Antibody recognition of a charged helical face on a core-binding domain protein

A helical surface that mixes aromatic and aliphatic side chains with many carboxylates poses a double problem. A partner must cover the nonpolar patches closely while compensating the neighboring charges for any water it displaces. The target here, a core-binding (CB) domain-containing protein from Desulfobacterales, presents such a surface to an antibody Fv. Every structure described is a prediction, and every statement about binding is inferred from those models rather than measured.

Target sequence: MALTIPDHLSAIRSYIEKRYKADETFRDIYSDYLTYLDALRFWSRNSTDVAPVRRREYAQLVSELEKELIQTLKKGSDEAS

Starting Fv: VH: QVQLQQSGPGLVKPSGTLSLTCAVSGASITSRKPWSWVRQSPGRGLEWIGGILLLRIMIYSPSLKSRVTMSVDQPKNQFSLHLTSVTAADTAVYYCARQSSNSGYWGQGTLVTVSS VL: DIQLTQSPSSLSVSVGDRVTITCRASQAFRKNLAWYQQKPGKAPKLLLYAADEPQSGVPSRFSGSGSGTDFTLTISSLQPEDFATYYCQHIPDFEFFGGGTKVEIK

Predicted starting complex, target first:
């Protein structure tokens, strides 16, 4: 499967792609991130009564996963055993 | 391997509270994968009740939101379901699960009957 | 609200038949759809995720397709162990299950 990189992360594309290839834990984090980003997009287009609440819930989740993702990339820069 | 073991009473009186616990082994409850409850009544399909994300983000089914709470006991590696003001319509097999985009681990199921 | 409509609700089929089950969403989404198999007295078992990706250990006769609003599960040559009820679910929001398709012996 080709790796999806959201536009707002394009500046760190090479770091994401490199770490994704090398690190199973990062692949799992990134897969979860993309999944919840898709859920946020779904609820952002949705006009049902519950959509505002779901948007807020998934926005919080996405924000927290982006922090974890970035922290994982920073730790990867210390790859020397 | 991840295993989910359910416990809790299988008989609840009308207007009472249904309480179930799911004990997790082979993985930490601090996983970022959702921890959820799903139920299935005879002749009906599967119904999602709610999920716990990142230990603290609780997402509930809109139809059950007023009566449902979920909680995590991190030291015991367990999560729980509480459904208040039950009626016969809440009689179902209840499952705990860890559902994600690419995996699904389910508890064994608990038949909960709401009856006098 | 978002609905997943499965069709047919039941099938009466023979071993060796090609089986096709559909799941239609009331609102388009990418490929965030899972297929589950459930046998009586058992918890559901994940078969496919991301509409067309098999879970580990799933036989090659199971395949999926679709995106947007229309999704399909296909069993290319039904085996005796495949008689079960099949459900679709929208992942990751977890809120939406299809009504199920019972596949039973003719």

Residues are numbered sequentially along each chain, not by an antibody convention. In the starting model, the heavy chain lies against target Tyr36, Tyr58 and Leu61 and the charges around them, while the light chain covers target Phe42 and Trp43. Each variant is compared with the parent, meaning the best design so far.

Light-chain Phe94→Asp replaces a CDR-L3 ring that has no steady contact with the target. The variant is predicted to bind worse, and no reliable pose emerges. Direct contacts do not explain this, although the ring may support its loop in a way that a small, charged side chain cannot.

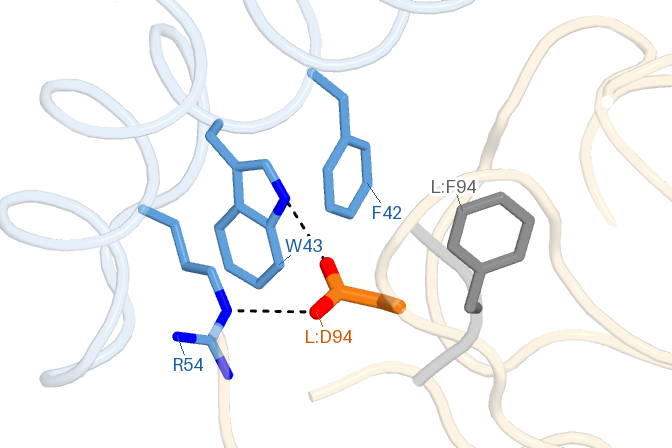
Light-chain Phe94→Asp, with the old side chain in gray, the new one in orange, and target Phe42, Trp43 and Arg54 in blue. In every panel, a dashed line is a polar contact in that particular model; the text counts only contacts that most of the models share.

Heavy-chain Leu54→Arg alters a CDR-H2 residue that rests against target Leu61 and Glu64. The calculation finds the two designs about equal, and the parent stays. Arginine keeps the contact with target Leu61 and forms salt bridges to target Glu64 and Glu68. Its aliphatic stem apparently substitutes for leucine, while the ion pairs may only repay the cost of desolvating them.

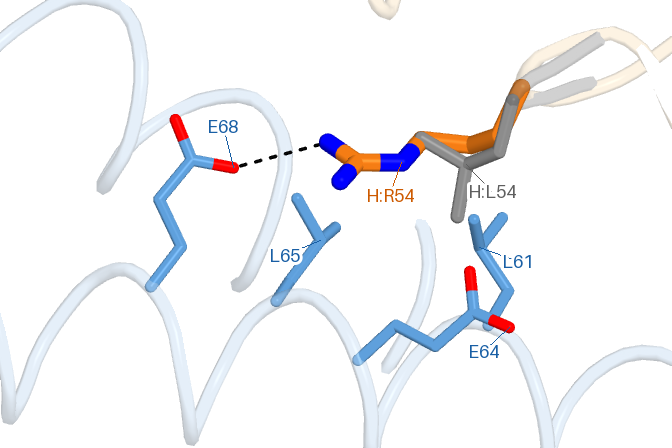
Heavy-chain Leu54→Arg with target Leu61, Glu64, Leu65 and Glu68.

In CDR-H1, heavy-chain Arg32→Asp reverses the charge of a residue that lies against target Ile29 and Leu65 and pairs with target Glu68. The edit is computed to be unfavorable. The complex cannot be modelled with confidence, but a short carboxylate would plausibly cover the nonpolar residues poorly and repel the surrounding acids.

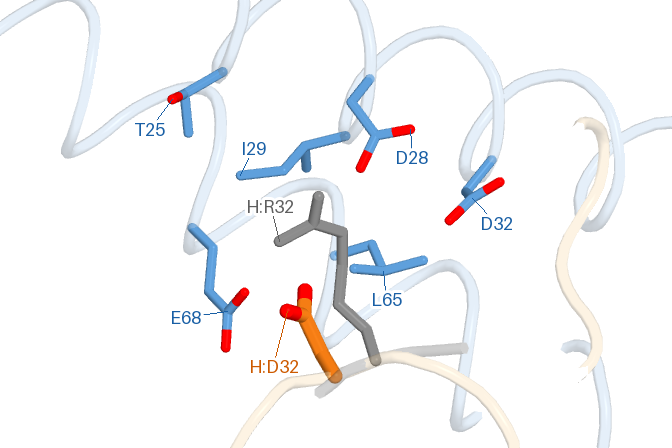
Heavy-chain Arg32→Asp with target Thr25, Asp28, Ile29, Asp32, Leu65 and Glu68.

Light-chain Phe29→Ile exchanges the CDR-L1 ring that meets target Phe42 for a branched aliphatic group. This variant is inferior by the score and has no dependable pose. Since both residues are hydrophobic, the reach or flat face of the ring is probably what matters.

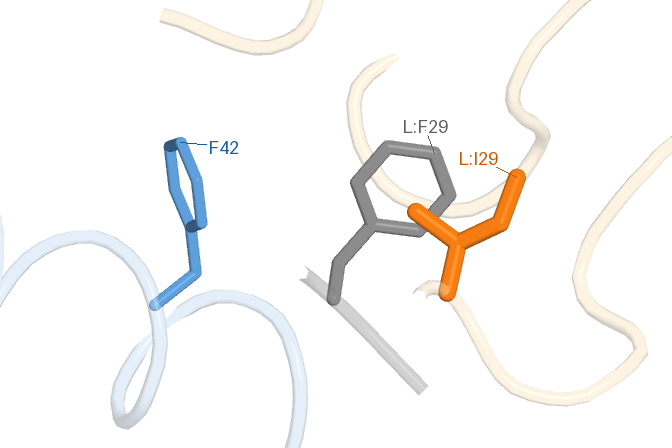
Light-chain Phe29→Ile with target Phe42.

Heavy-chain Leu54→Asp puts an acid in place of the leucine touching target Leu61 and Glu64. Predicted binding is far worse, and the placement of the Fv becomes uncertain. Arginine was tolerated here, so charge as such is unlikely to be the fault. Aspartate lacks a long nonpolar stem and would bring negative charge up to target Glu64.

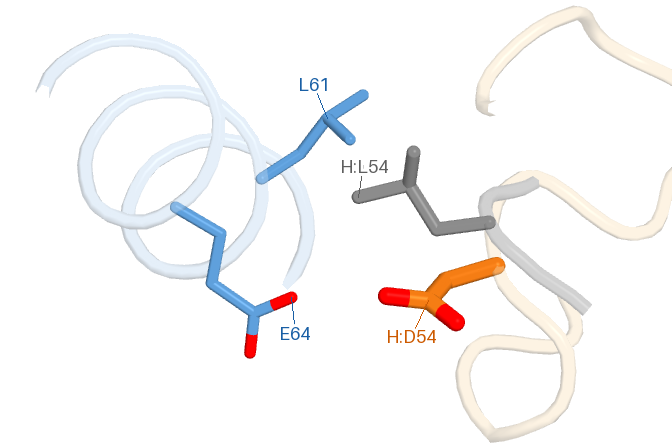
Heavy-chain Leu54→Asp with target Leu61 and Glu64.

Light-chain Pro92→Trp enlarges a CDR-L3 residue that sits against target Thr35 and Ala39. The calculation disfavors it and yields no trustworthy pose. An indole may be too large for so close an approach to the helix, and the loop also loses the restraint of proline.

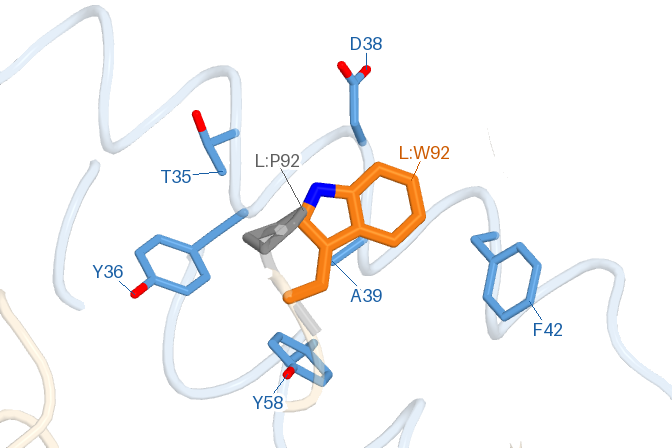
Light-chain Pro92→Trp with target Thr35, Tyr36, Asp38, Ala39, Phe42 and Tyr58.

Heavy-chain Ser101→Asp adds a charge where CDR-H3 touches target Thr35. The result is unfavorable in the computation. The aspartate hydrogen-bonds to target Ser31 but lies close to target Asp32, and repulsion between the carboxylates likely outweighs the new bond.

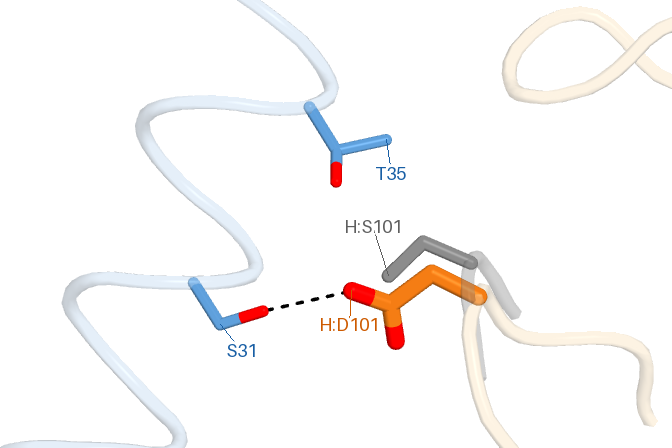
Heavy-chain Ser101→Asp with target Ser31 and Thr35.

Heavy-chain Arg32→His substitutes an imidazole for the arginine that contacts target Ile29 and Leu65 and pairs with target Glu68. This variant is predicted to bind better and becomes the parent. Histidine retains both nonpolar contacts, lies against target Asp28 and Asp32, and hydrogen-bonds to the latter, while its backbone bonds to target Tyr36. The salt bridge is evidently dispensable. A compact ring that can both pack and donate a hydrogen bond seems to suit this mixed patch better than arginine or aspartate.

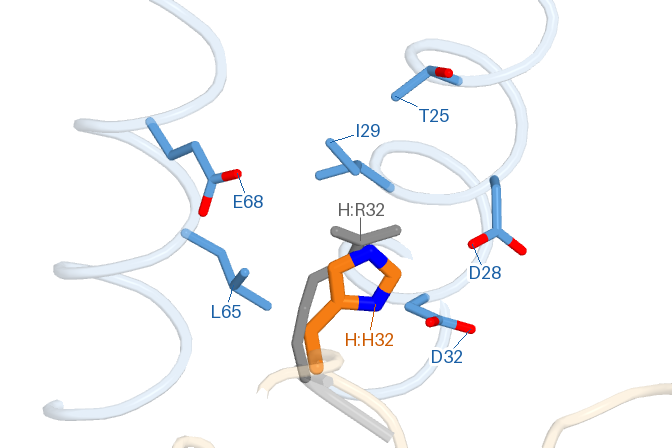
Heavy-chain Arg32→His with target Thr25, Asp28, Ile29, Asp32, Leu65 and Glu68.

Light-chain Phe94→Asp is now made in the new parent, where the ring still has no persistent target contact. It is strongly disfavored by the calculation. The aspartate finds no steady partner either, though heavy-chain Ser101 gains hydrogen bonds to target Asp32 and light-chain Pro92 reaches target Tyr36. These gains do not account for the loss, which again suggests a structural role for the ring.

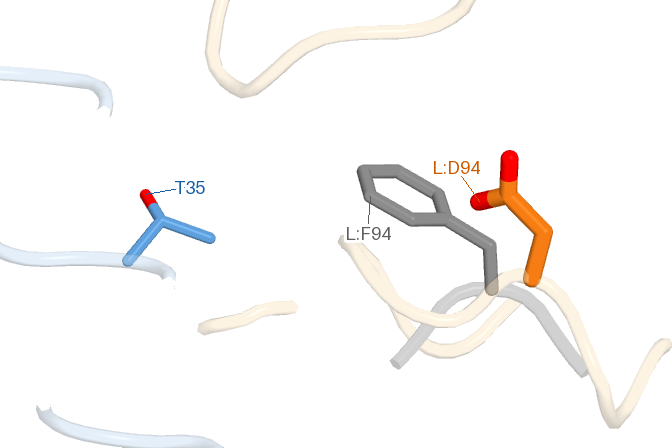
Light-chain Phe94→Asp with target Thr35.

Heavy-chain Ile59→Val removes one carbon from a CDR-H2 side chain spanning target Arg54, Glu57 and Tyr58. By the score, the variant is inferior. Valine no longer reaches target Tyr58. Despite some gains elsewhere, heavy-chain Leu53 also loses target Tyr36, and light-chain His90 loses target Phe42. The extra length of isoleucine appears to help seat the wider interface.

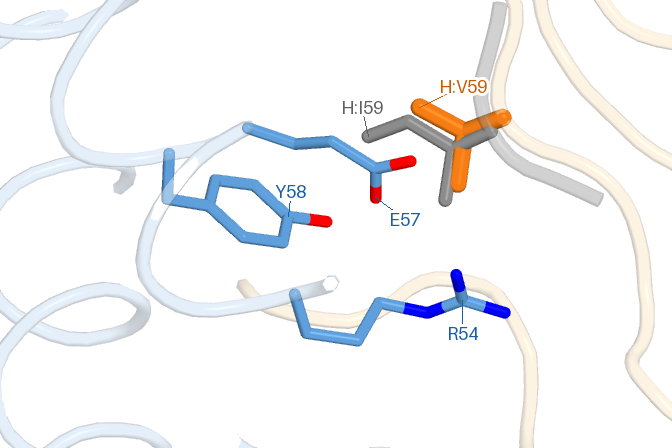
Heavy-chain Ile59→Val with target Arg54, Glu57 and Tyr58.

Light-chain Pro92→Ala trims a residue that in this parent rests on target Asp38 and Ala39. The variant is predicted to bind worse. Alanine keeps target Ala39 and gains a backbone hydrogen bond to target Tyr58, but gives up target Asp38. The bonds from light-chain Asn32 to target Asp38 and from heavy-chain His32 to target Tyr36 also disappear. With both a larger and a smaller residue disfavored, proline's shape and rigidity are the likely assets.

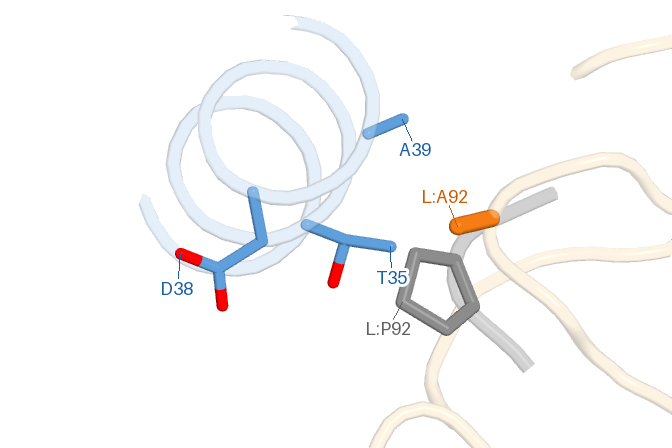
Light-chain Pro92→Ala with target Thr35, Asp38 and Ala39.

Heavy-chain Pro34→Tyr replaces a CDR-H1 proline that only grazes target Tyr36. The calculation favors this edit, and it is carried forward. Tyrosine itself just brushes target Tyr36 and Tyr58. Elsewhere, light-chain Glu95 gains packing against target Arg54, and light-chain Asn32 loses its bond to target Asp38. Such small changes leave the gain largely unexplained, though removing proline frees a backbone NH and may let the loop settle.

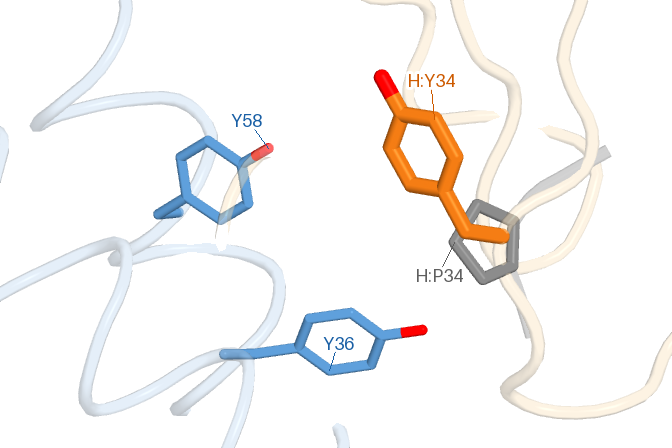
Heavy-chain Pro34→Tyr with target Tyr36 and Tyr58.

Heavy-chain Leu55→Ser / light-chain Arg30→Asn changes both chains at once. The CDR-H2 leucine has no stable target contact, and the CDR-L1 arginine lies near the like charge of target Arg41. The pair is superior by the score, giving a new parent. Neither new residue touches the target consistently. Relief of repulsion and removal of an unused hydrophobic group are both plausible reasons, but neither edit can be credited alone.

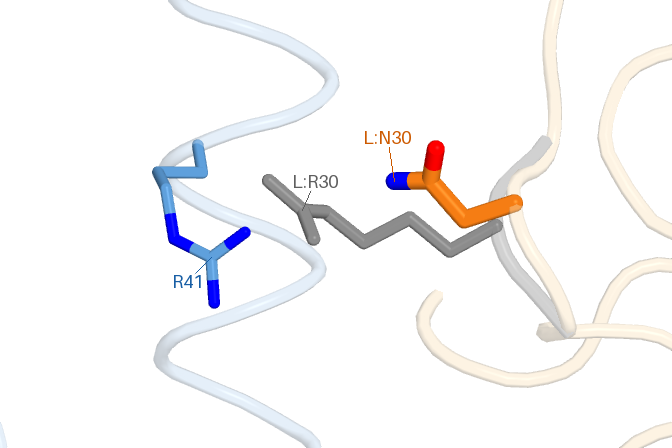
Light-chain Arg30→Asn with target Arg41.

Light-chain Asp93→Tyr replaces a CDR-L3 carboxylate that now hydrogen-bonds to target Trp43. The change is computed to be unfavorable. Tyrosine lies against target Ala39 and Phe42 but forfeits that bond, and light-chain His90 loses its contact with target Phe42. Farther off, heavy-chain Lys33 stops packing against target Asp32, and heavy-chain Tyr34 loses the backbone bond it makes to target Tyr36 in the parent. The new ring seems to displace existing contacts more than it adds to them.

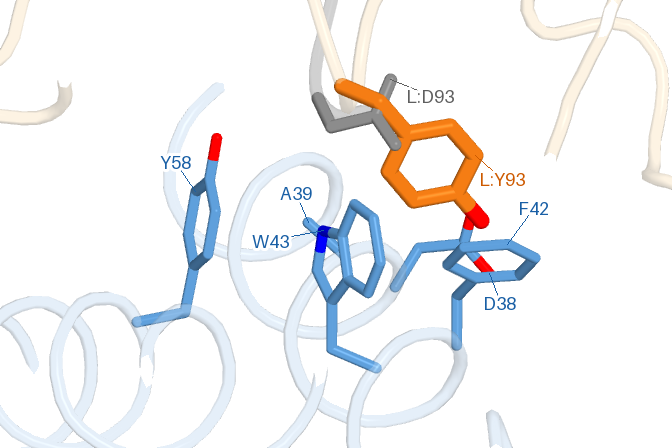
Light-chain Asp93→Tyr with target Asp38, Ala39, Phe42, Trp43 and Tyr58.

Heavy-chain Leu53→Tyr enlarges a CDR-H2 residue nestled against target Tyr36 and Leu61. The variant is predicted to bind much worse. Tyrosine keeps both contacts and adds a hydrogen bond to target Tyr58. However, heavy-chain His32 and Tyr34 lose their backbone bonds to target Tyr36, and heavy-chain Lys33 loses its salt bridge to target Asp32. The extra bulk probably pushes CDR-H1 out of register.

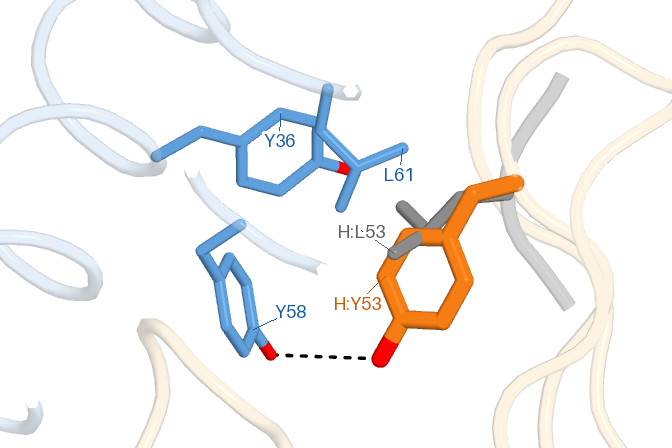
Heavy-chain Leu53→Tyr with target Tyr36, Tyr58 and Leu61.

Heavy-chain Arg56→Gly / light-chain Asp93→Tyr alters a CDR-H2 arginine that pairs with target Glu64, together with the aspartate bonded to target Trp43. The combination is strongly disfavored. Glycine makes no steady contact, tyrosine again meets target Ala39 and Phe42, and both CDR-H1 backbone bonds to target Tyr36 vanish. The loss exceeds that for the tyrosine alone, suggesting that removal of the arginine contributes.

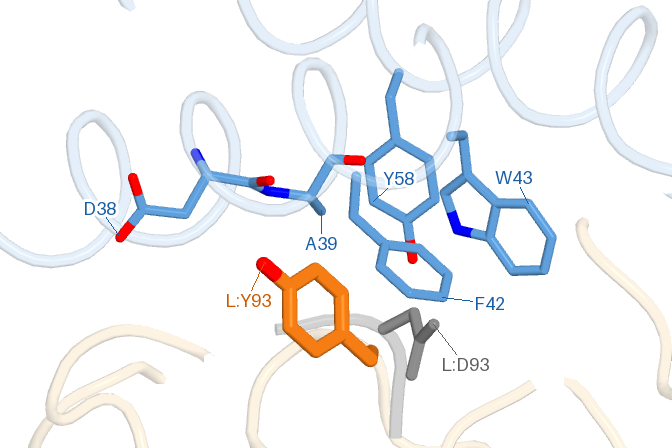
Light-chain Asp93→Tyr with target Asp38, Ala39, Phe42, Trp43 and Tyr58.

Light-chain Phe94→Asp is made in the current parent, where the ring has come to touch target Thr35. The variant is far inferior by the score, with no convincing pose. Aspartate was also disfavored when the ring had no steady partner, so the loss of this contact cannot be the whole reason. Disruption of CDR-L3 remains a plausible common cause.

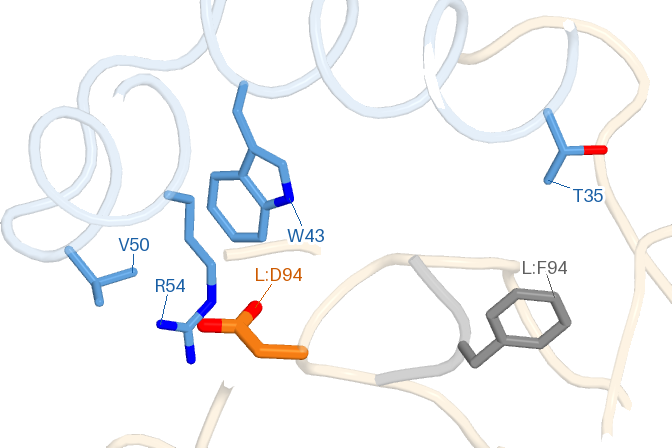
Light-chain Phe94→Asp, laid onto the parent's pose, with target Thr35, Trp43, Val50 and Arg54.

Heavy-chain Arg56→Gly, made alone, removes the side chain that forms a salt bridge with target Glu64. It is computed to be highly unfavorable. Glycine has no lasting contact, and the Fv shifts on the target. Heavy-chain His32 and Tyr34 lose their backbone bonds to target Tyr36, and new bonds from heavy-chain Ser101 and light-chain Asp93 do not compensate. The arginine may anchor the pose, although the flexibility of glycine could also unsettle the loop.

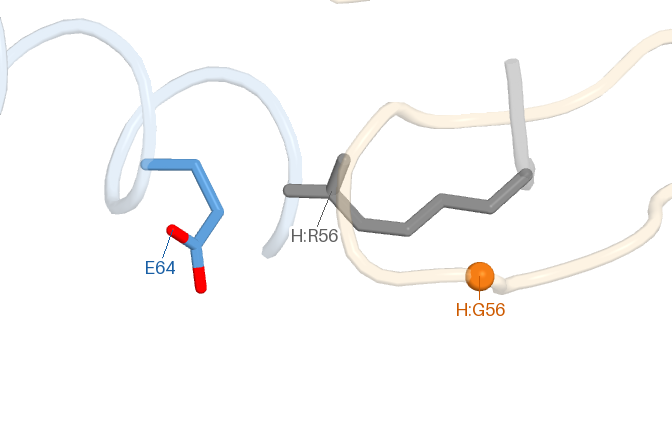
Heavy-chain Arg56→Gly with target Glu64.

The best design overall carries heavy-chain Arg32→His / Pro34→Tyr / Leu55→Ser and light-chain Arg30→Asn. It is predicted to bind far better than the starting Fv, with moderate confidence in the modelled interface.

Final Fv: VH: QVQLQQSGPGLVKPSGTLSLTCAVSGASITSHKYWSWVRQSPGRGLEWIGGILLSRIMIYSPSLKSRVTMSVDQPKNQFSLHLTSVTAADTAVYYCARQSSNSGYWGQGTLVTVSS VL: DIQLTQSPSSLSVSVGDRVTITCRASQAFNKNLAWYQQKPGKAPKLLLYAADEPQSGVPSRFSGSGSGTDFTLTISSLQPEDFATYYCQHIPDFEFFGGGTKVEIK

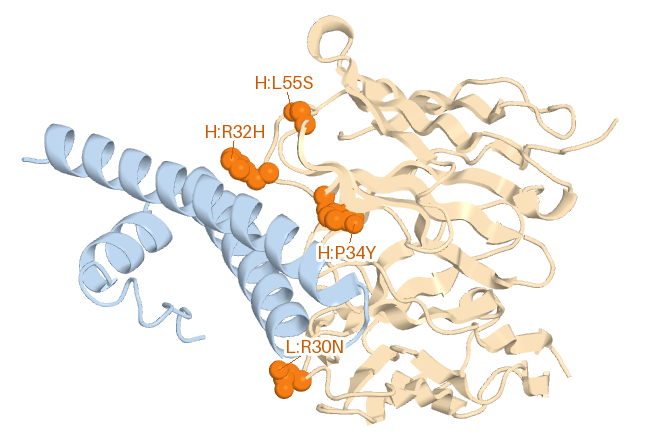
The final complex, with the target in pale blue, the Fv in pale orange, and side chains that differ from the start as orange spheres.

Along the acidic stretch of this target, the predictions favor neutral or basic partners. Heavy-chain His32 covers target Ile29 and Leu65 and, in the final model, hydrogen-bonds to target Glu68. Heavy-chain Lys33 pairs with target Asp28 and Asp32, and heavy-chain Arg56 with target Glu64. Around target Tyr36, Tyr58 and Leu61, they favor well-fitted aliphatic groups: leucine at heavy-chain 53, isoleucine at 59, and leucine or arginine at 54. Tyrosine is preferred to proline at heavy-chain 34, whose backbone joins that of His32 in bonding to target Tyr36.

In the light chain, the calculations favor Phe29 against target Phe42, a compact and rigid Pro92 against target Ala39, Asp93 as a hydrogen-bond partner for target Trp43, and Phe94 despite its sparse contacts. Small polar residues at heavy-chain 55 and light-chain 30 are favored as a pair. The predictions argue against aspartate at heavy-chain 32, 54 or 101 or light-chain 94, against large rings at heavy-chain 53 or light-chain 92 and 93, and against trimming heavy-chain 56 or 59. Above all, they favor preserving the existing fit across both chains over gaining a local contact at its expense.